A helical minibinder against a bacterial thioesterase domain

The target was a bacterial thioesterase domain-containing protein with this sequence: MIKRSMNETNQGFMLSLGGLDLTKVDTSNYEFSVVIQEMHLNTGKIAHGGFLSTVADTGMGTAAHQVAGDKRCVTISLEMKFISAASLGEKLLGKVKILKKTNTLVFISCEINSSEKIIATSSGVWKILN

The binder, a minibinder of 69 residues, began as: GLSSSFAAAFASLSDEELKQMLEDEKDEFKKFFKKKGNKKYGSDDFNMTLEEFKAFLASILFEAFLKSD

The predicted pose of the binder on its target:
């Protein structure tokens, strides 16, 4: 099994946030990592919920795009649960799992951790565009 | 659970959008129900009402669908 870098997704909005280290692990599993920088913080000086949502959406959406044979996919739904705070300098590891691909939909989950601490979990649905 | 998360994901869709989703995915759903031995929804005359579909999306059975081949 050979892991594959997916860092070509670091364009536009994700690039403006410092990029994301994203890797395909196998057909159903992807991983990403990011280090929390000052620009990612909310006013309370912890990782902004919007930033966590963006990295989850990017990682899960890239997985959807891949399993859909490089067809365009759009996010229909992204649900986030924010479990623990992440502070400046923490390295976050996201684990993305494709749950199911149907004719036009991809169902995906994601768990974002800092070491052993769960920072956030996510689930979502992507629509495959023809 | 996962089923409640995805039911919430579809909660903002109109009835027409949900009907279109059901039509677009009917073969996948029919295949799943046929494998489960469900006579009503596993037949070639697959006909699930919108209310039955909403209930399915919120059910533990939908979690089984997500885990199925």
């Amino acid at each position: 099994m050979i892991k594959r870098s997916m860092n070509e997704t670091n364009q536009g909005f994700m690039l403006s946030l410092g990029g994301l280290d994203l890797t395909k692990v196998d057909t159903s599993n992807y991983e990403f990592s990011v280090v929390i920088q000052e620009m990612h913080l909310n006013t309370g000086k912890i990782a902004h919920g919007g930033f966590l949502s963006t990295v989850a959406d990017t990682g899960m959406g890239t997985a959807a795009h891949q399993v859909a044979g490089d067809k365009r996919c759009v996010t229909i739904s992204l649900e986030m649960k924010f479990i623990s705070a992440a502070s400046l300098g923490e390295k976050l590891l996201g684990k993305v799992k494709i749950l199911k691909k149907t004719n036009t939909l991809v169902f995906i989950s994601c768990e974002i951790n800092s070491s052993e601490k769960i920072i956030a979990t996510s689930s979502g649905v992507w629509k495959i565009l023809n | 659970g996962l089923s409640s998360s995805f039911a919430a994901a579809f909660a903002s869709l109109s009835d027409e959008e949900l009907k279109q989703m059901l039509e677009d995915e009917k073969d996948e759903f029919k295949k799943f129900f046929k494998k489960k031995g469900n006579k009503k929804y596993g037949s070639d005359d697959f006909n699930m009402t919108l209310e039955e579909f909403k209930a399915f999306l919120a059910s533990i059975l939908f979690e089984a669908f997500l885990k199925s081949d």

The site lay on the target's β-strands, where Leu99, Leu105, Phe107 and Val125 formed a hydrophobic patch bordered by Glu79, Lys100, Lys127 and the polar loop Thr102–Asn103–Thr104. The binder met it with its first, second and fourth helices. All structures and outcomes described here were computed, and none was tested by experiment. Each round was compared with the parent sequence, the best design up to that point.

The first round made the substitution Ser5→Glu in the binder's first helix, where the serine had hydrogen-bonded to the target's Glu79. The modelled interaction was essentially unchanged, and the parent was kept. Glutamate formed a salt bridge with the target's Lys81 and a hydrogen bond to Ser123, apparently trading one polar arrangement for another of similar worth.

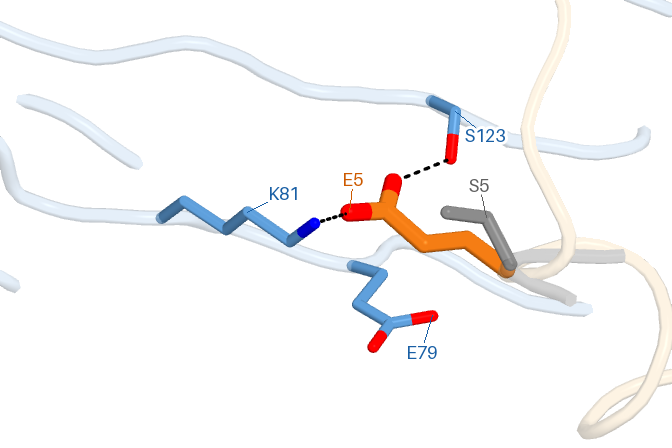
Ser5→Glu near the target's Glu79, Lys81 and Ser123, with the old side chain in gray, the new one in orange and target residues in blue. These views use one predicted model apiece and draw its polar contacts as dashes; a bond that most other predictions lack is treated as absent in the text.

Phe10→Arg replaced a ring in the same helix that had rested on the target's Phe107 and Val125. The modelled interaction got weaker, and the binder could no longer be placed reliably. A charged side chain was probably a poor match for these nonpolar neighbours.

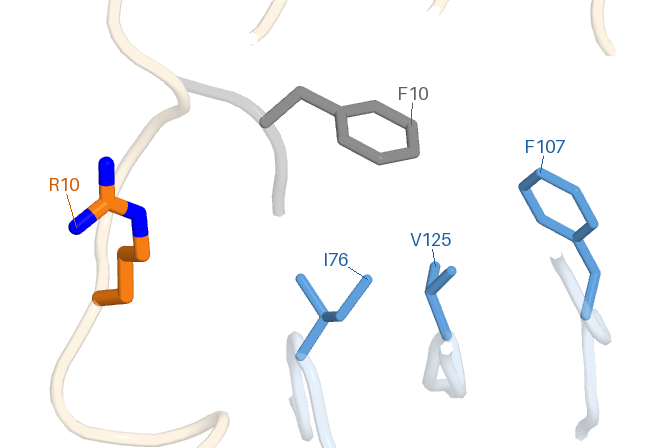
Phe10→Arg, overlaid on the earlier design's pose, with the target's Ile76, Phe107 and Val125.

Ser5→Pro/Phe10→Tyr altered both the serine bonded to the target's Glu79 and the ring on Phe107 and Val125. The pair weakened the modelled interaction and left the pose uncertain. Proline may have disturbed the helix, or the tyrosine hydroxyl may have been awkward on a hydrophobic surface; the two effects could not be separated.

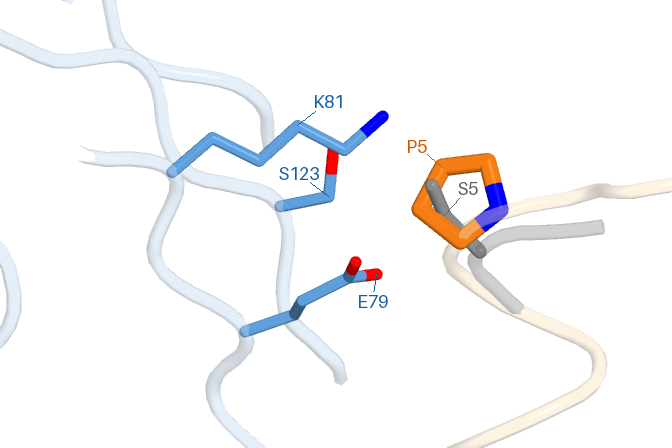
Ser5→Pro beside the target's Glu79, Lys81 and Ser123.

In the second helix, Glu28→Asp shortened an acidic side chain that had lain against the target's Thr102. The modelled interaction got stronger, and this variant became the parent sequence. Aspartate kept that contact and added a hydrogen bond to the backbone of the target's Asn103. With one methylene fewer, the carboxylate seemed to sit at a better distance from the loop.

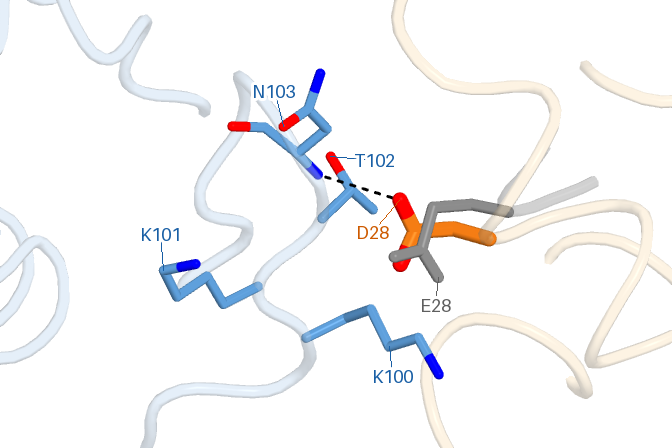
Glu28→Asp with the target's Lys100, Lys101, Thr102 and Asn103.

Met21→Tyr, also in the second helix, changed a residue that had leaned on the target's Leu105. The modelled interaction became much weaker, and no dependable pose emerged. A rigid ring with a polar tip may not have fitted where flexible methionine had.

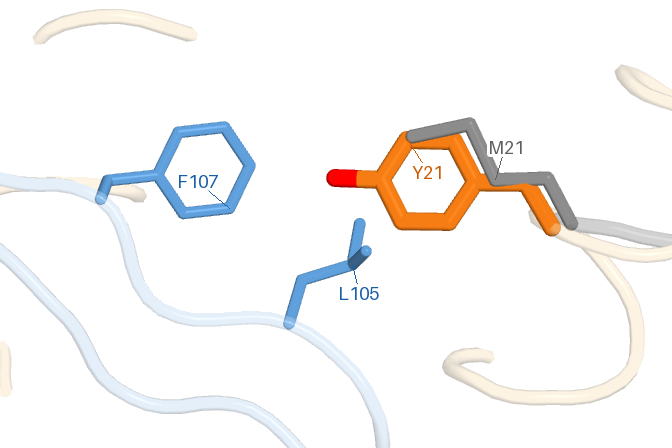
Met21→Tyr, overlaid on the earlier design's pose, with the target's Leu105 and Phe107.

The next round tried Ser5→Tyr. In the current parent, the serine only grazed the target's Glu79 and Ser123. The result was a weaker modelled interaction. Tyrosine hydrogen-bonded to the target's Ser77 and the backbone of Ser123, and lay against Glu79, Ser123 and Gly124, but the binder's Phe6 lost its contacts with the latter two. The ring appeared to have gained its place at its neighbour's expense.

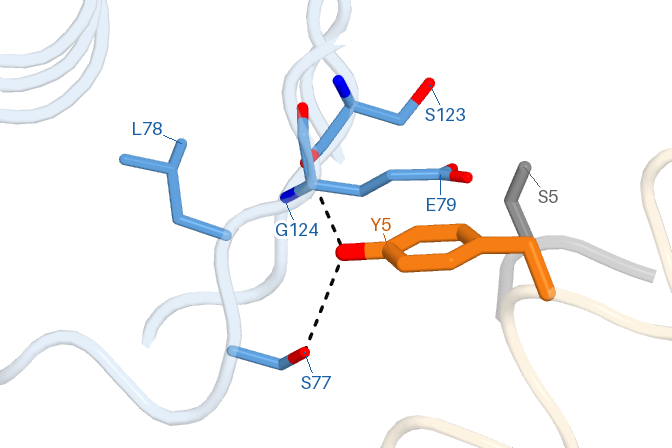
Ser5→Tyr among the target's Ser77, Leu78, Glu79, Ser123 and Gly124.

Phe10→Leu/Met21→Ile changed the ring on the target's Phe107 and Val125 together with the methionine on Leu105. This strengthened the modelled interaction, and both substitutions were carried forward. Leu10 retained contact with the target's Phe107, Ile21 brushed Ile76, Leu105 and Lys127, and the binder's Leu2 now reached the target's Ser109. Compact aliphatic side chains may have let the helices settle more comfortably, although neither substitution could be credited alone.

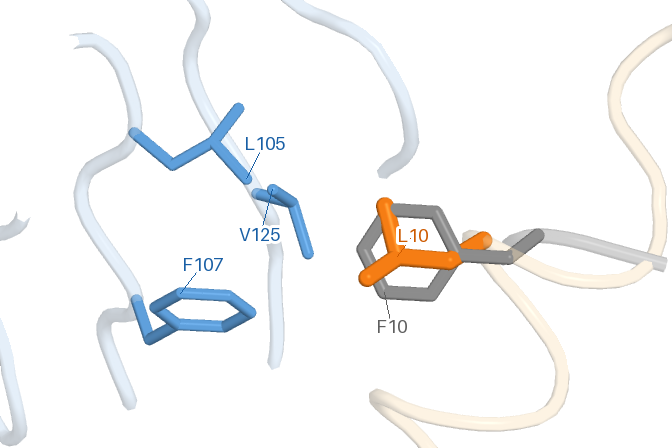
Phe10→Leu with the target's Leu105, Phe107 and Val125.

In the fourth helix, Leu66→Phe enlarged a side chain that had touched the target's Lys100 and Phe107. The modelled interaction got weaker. Phenylalanine kept those partners and also reached Leu99, but the binder's Phe62 came away from the target's Phe107, and Leu2 from Ser109. As with Tyr5, extra bulk seemed to displace contacts already in place.

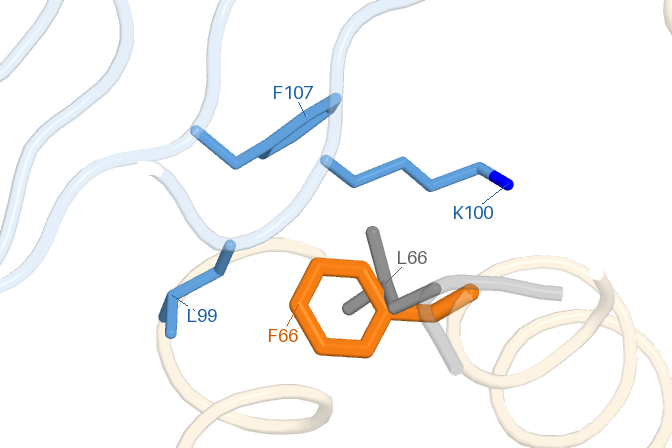
Leu66→Phe with the target's Leu99, Lys100 and Phe107.

One helical turn earlier, Phe62→Val replaced another residue in contact with the target's Phe107. A large weakening of the modelled interaction followed, and the binder's position became uncertain. Valine was probably too short to stand in for the ring, and its β-branching may also have made the helix less stable.

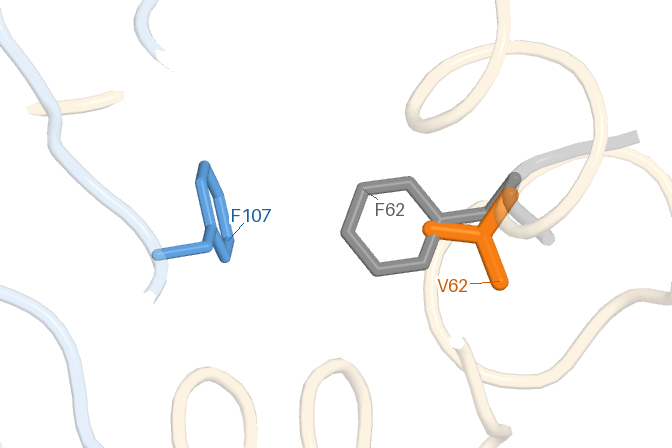
Phe62→Val with the target's Phe107.

Asp24→Lys reversed a charge in the second helix. The aspartate had formed a salt bridge with the target's Lys127, touched Thr104 and hydrogen-bonded through its own backbone to Asn103. The modelled interaction was much weaker. Lysine kept the loop contacts but not the salt bridge, and the binder's Glu25 shifted from the target's Leu105 toward Asn103. Repulsion between the new lysine and Lys127 was a plausible cause.

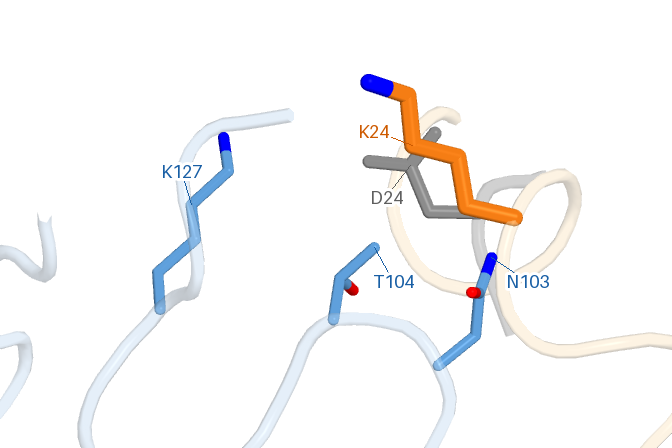
Asp24→Lys with the target's Asn103, Thr104 and Lys127.

Phe6→Gln/Asp24→Gln changed that same aspartate along with a ring that had spanned the target's Leu99, Phe107, Ser123, Gly124 and Val125. Together they greatly weakened the modelled interaction. Gln6 hydrogen-bonded to the target backbone at Ile108 and Gly124 but no longer touched Leu99, while Gln24 held the loop without the salt bridge. The binder's Leu2 also moved from the target's Ser109 to Ser123. The new hydrogen bonds probably could not repay the loss of a large hydrophobic surface, though the share due to each substitution was unknown.

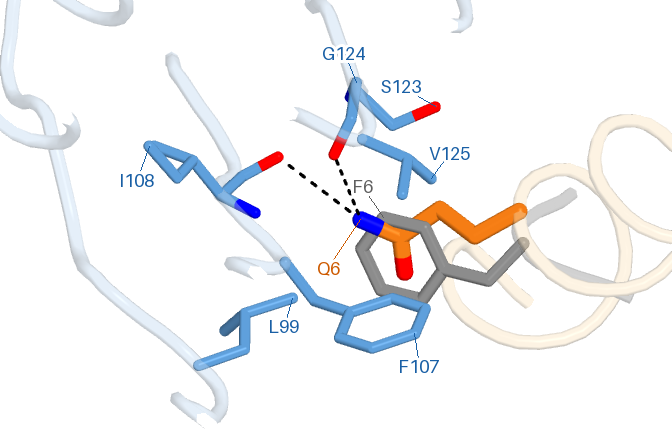
Phe6→Gln with the target's Leu99, Phe107, Ile108, Ser123, Gly124 and Val125.

Phe65→Val fell in the fourth helix, where the ring had lain along the target's Lys100 and Thr102 and the backbone had hydrogen-bonded to Lys100. The modelled interaction weakened sharply, with no trustworthy placement of the binder. A broad ring can cover the methylenes of a lysine and the methyl of a threonine, which valine presumably could not do.

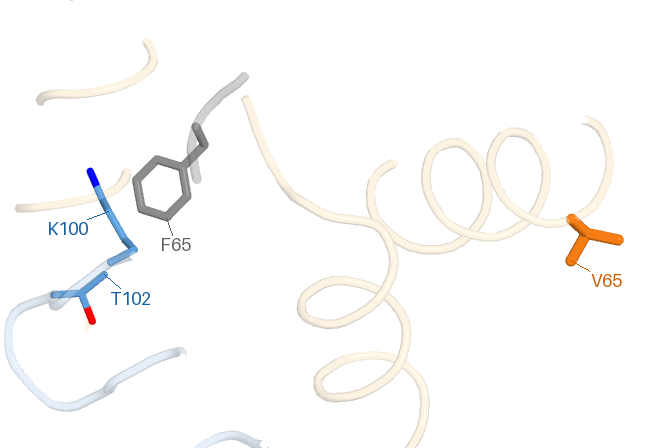
Phe65→Val, overlaid on the earlier design's pose, with the target's Lys100 and Thr102.

In Ser4→Ala/Glu25→Asp, the serine had made no lasting contact with the target, whereas the glutamate had hydrogen-bonded to the target's Thr102, Thr104 and loop backbone, and touched Leu105. The modelled interaction got much stronger, and the double variant became the parent sequence. Ala4 likewise had no steady partner. Asp25 nestled against both threonines, keeping hydrogen bonds to their side chains and to the Thr104 backbone, and the binder's Ile21 settled onto the target's Leu105. The shorter acid may have fitted the loop more closely, and alanine may have steadied the first helix, but neither was tested alone. The Asp24–Lys127 salt bridge disappeared despite the gain, so its loss alone was an unlikely explanation for the earlier results at position 24.

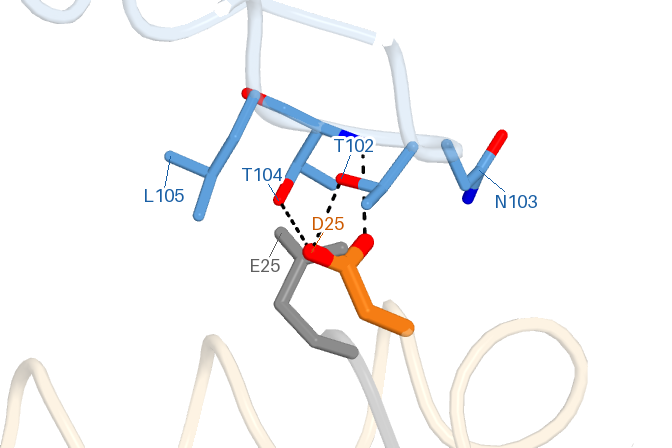
Glu25→Asp with the target's Thr102, Asn103, Thr104 and Leu105.

Leu66→Pro returned to the leucine that touched the target's Lys100 and Phe107. This made the modelled interaction much weaker and the pose unreliable. Proline lacks both leucine's reach and a backbone amide hydrogen, so it may have removed packing and distorted the end of the helix at once.

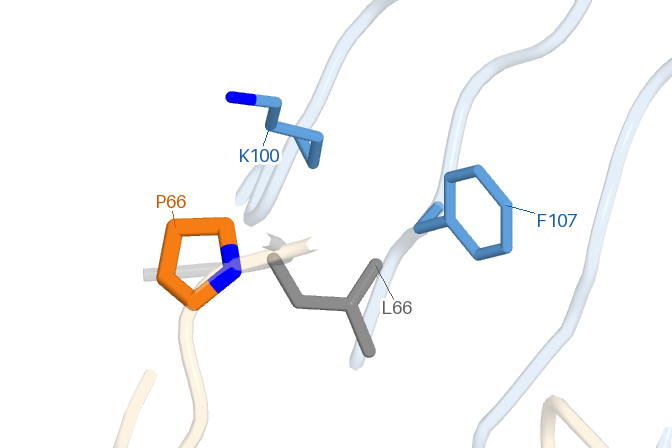
Leu66→Pro with the target's Lys100 and Phe107.

Asn38→Asp changed a binder loop residue with no persistent target contact. The modelled interaction stayed about the same, and the parent was retained. Aspartate found no partner on the target either, consistent with a position away from the interface.

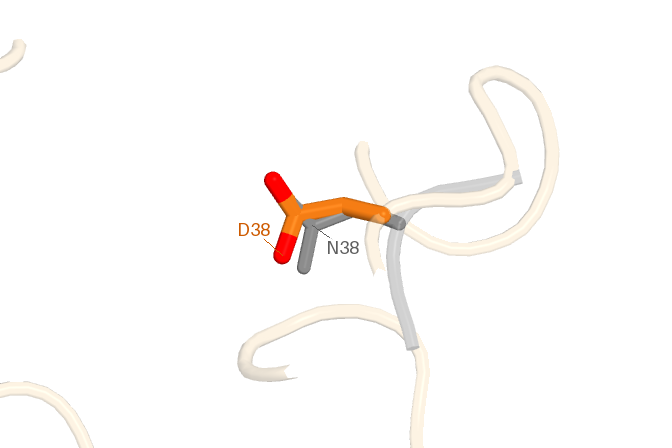
Asn38→Asp, with no target residue near enough to be drawn.

Ala9→Thr/Ile21→Ala altered an alanine that skimmed the target's Ile76, Ser77 and Val125, and the isoleucine resting on Leu105. The modelled interaction got weaker. Thr9 hydrogen-bonded to the target's Ser77 and touched Val125, but Ala21 made no steady contact. The binder's Leu10 also lost the target's Leu105, and Leu13 lost Ile76. Thinner hydrophobic packing may have outweighed the new bond, although either substitution could have caused the shift.

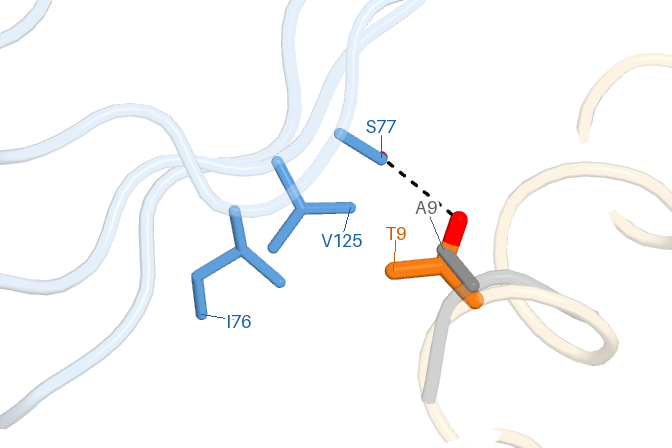
Ala9→Thr with the target's Ile76, Ser77 and Val125.

The best design overall carried Ser4→Ala/Phe10→Leu/Met21→Ile/Glu25→Asp/Glu28→Asp. Its modelled interaction was much stronger than that of the starting binder, and its interface was predicted with confidence. Its sequence was: GLSASFAAALASLSDEELKQILEDDKDDFKKFFKKKGNKKYGSDDFNMTLEEFKAFLASILFEAFLKSD

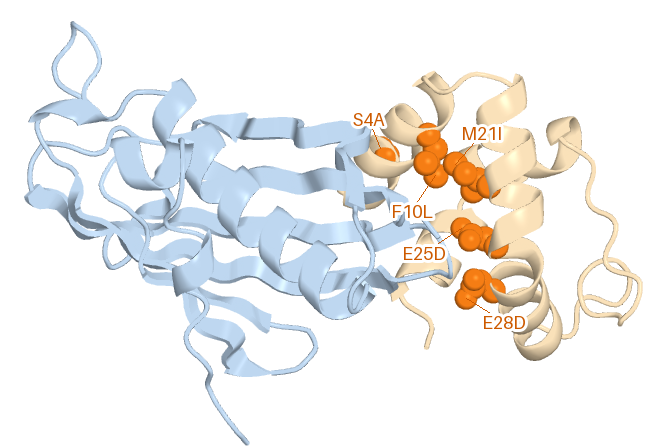
The whole final complex, with the target in pale blue, the binder in pale orange and the side chains that differ from the start as orange spheres.

For this target, the predictions favored a closely fitted hydrophobic centre. Binder Phe6 covered the strands from Leu99 to Val125, Phe62 and Leu66 met Phe107, and Phe65 lay along Lys100 and Thr102. The rings at 62 and 65 could not be reduced to valine without a large predicted cost, and leucine suited 66 better than phenylalanine or proline. Medium aliphatic side chains at 10 and 21, introduced together, served the surface around the target's Leu105 and Phe107.

At the target's Thr102–Thr104 loop, the predictions favored short acidic side chains: aspartate at binder position 28 on direct evidence, at 25 as part of a pair, and at 24 over lysine. Position 5 accepted serine or glutamate. The changes to avoid were positive charge facing the target's Lys127, charged or polar side chains on the hydrophobic patch, proline in the contacting helices, and larger rings at 5, 21 or 66. An added contact was no assurance of a stronger modelled interaction, particularly when neighbouring residues lost their own.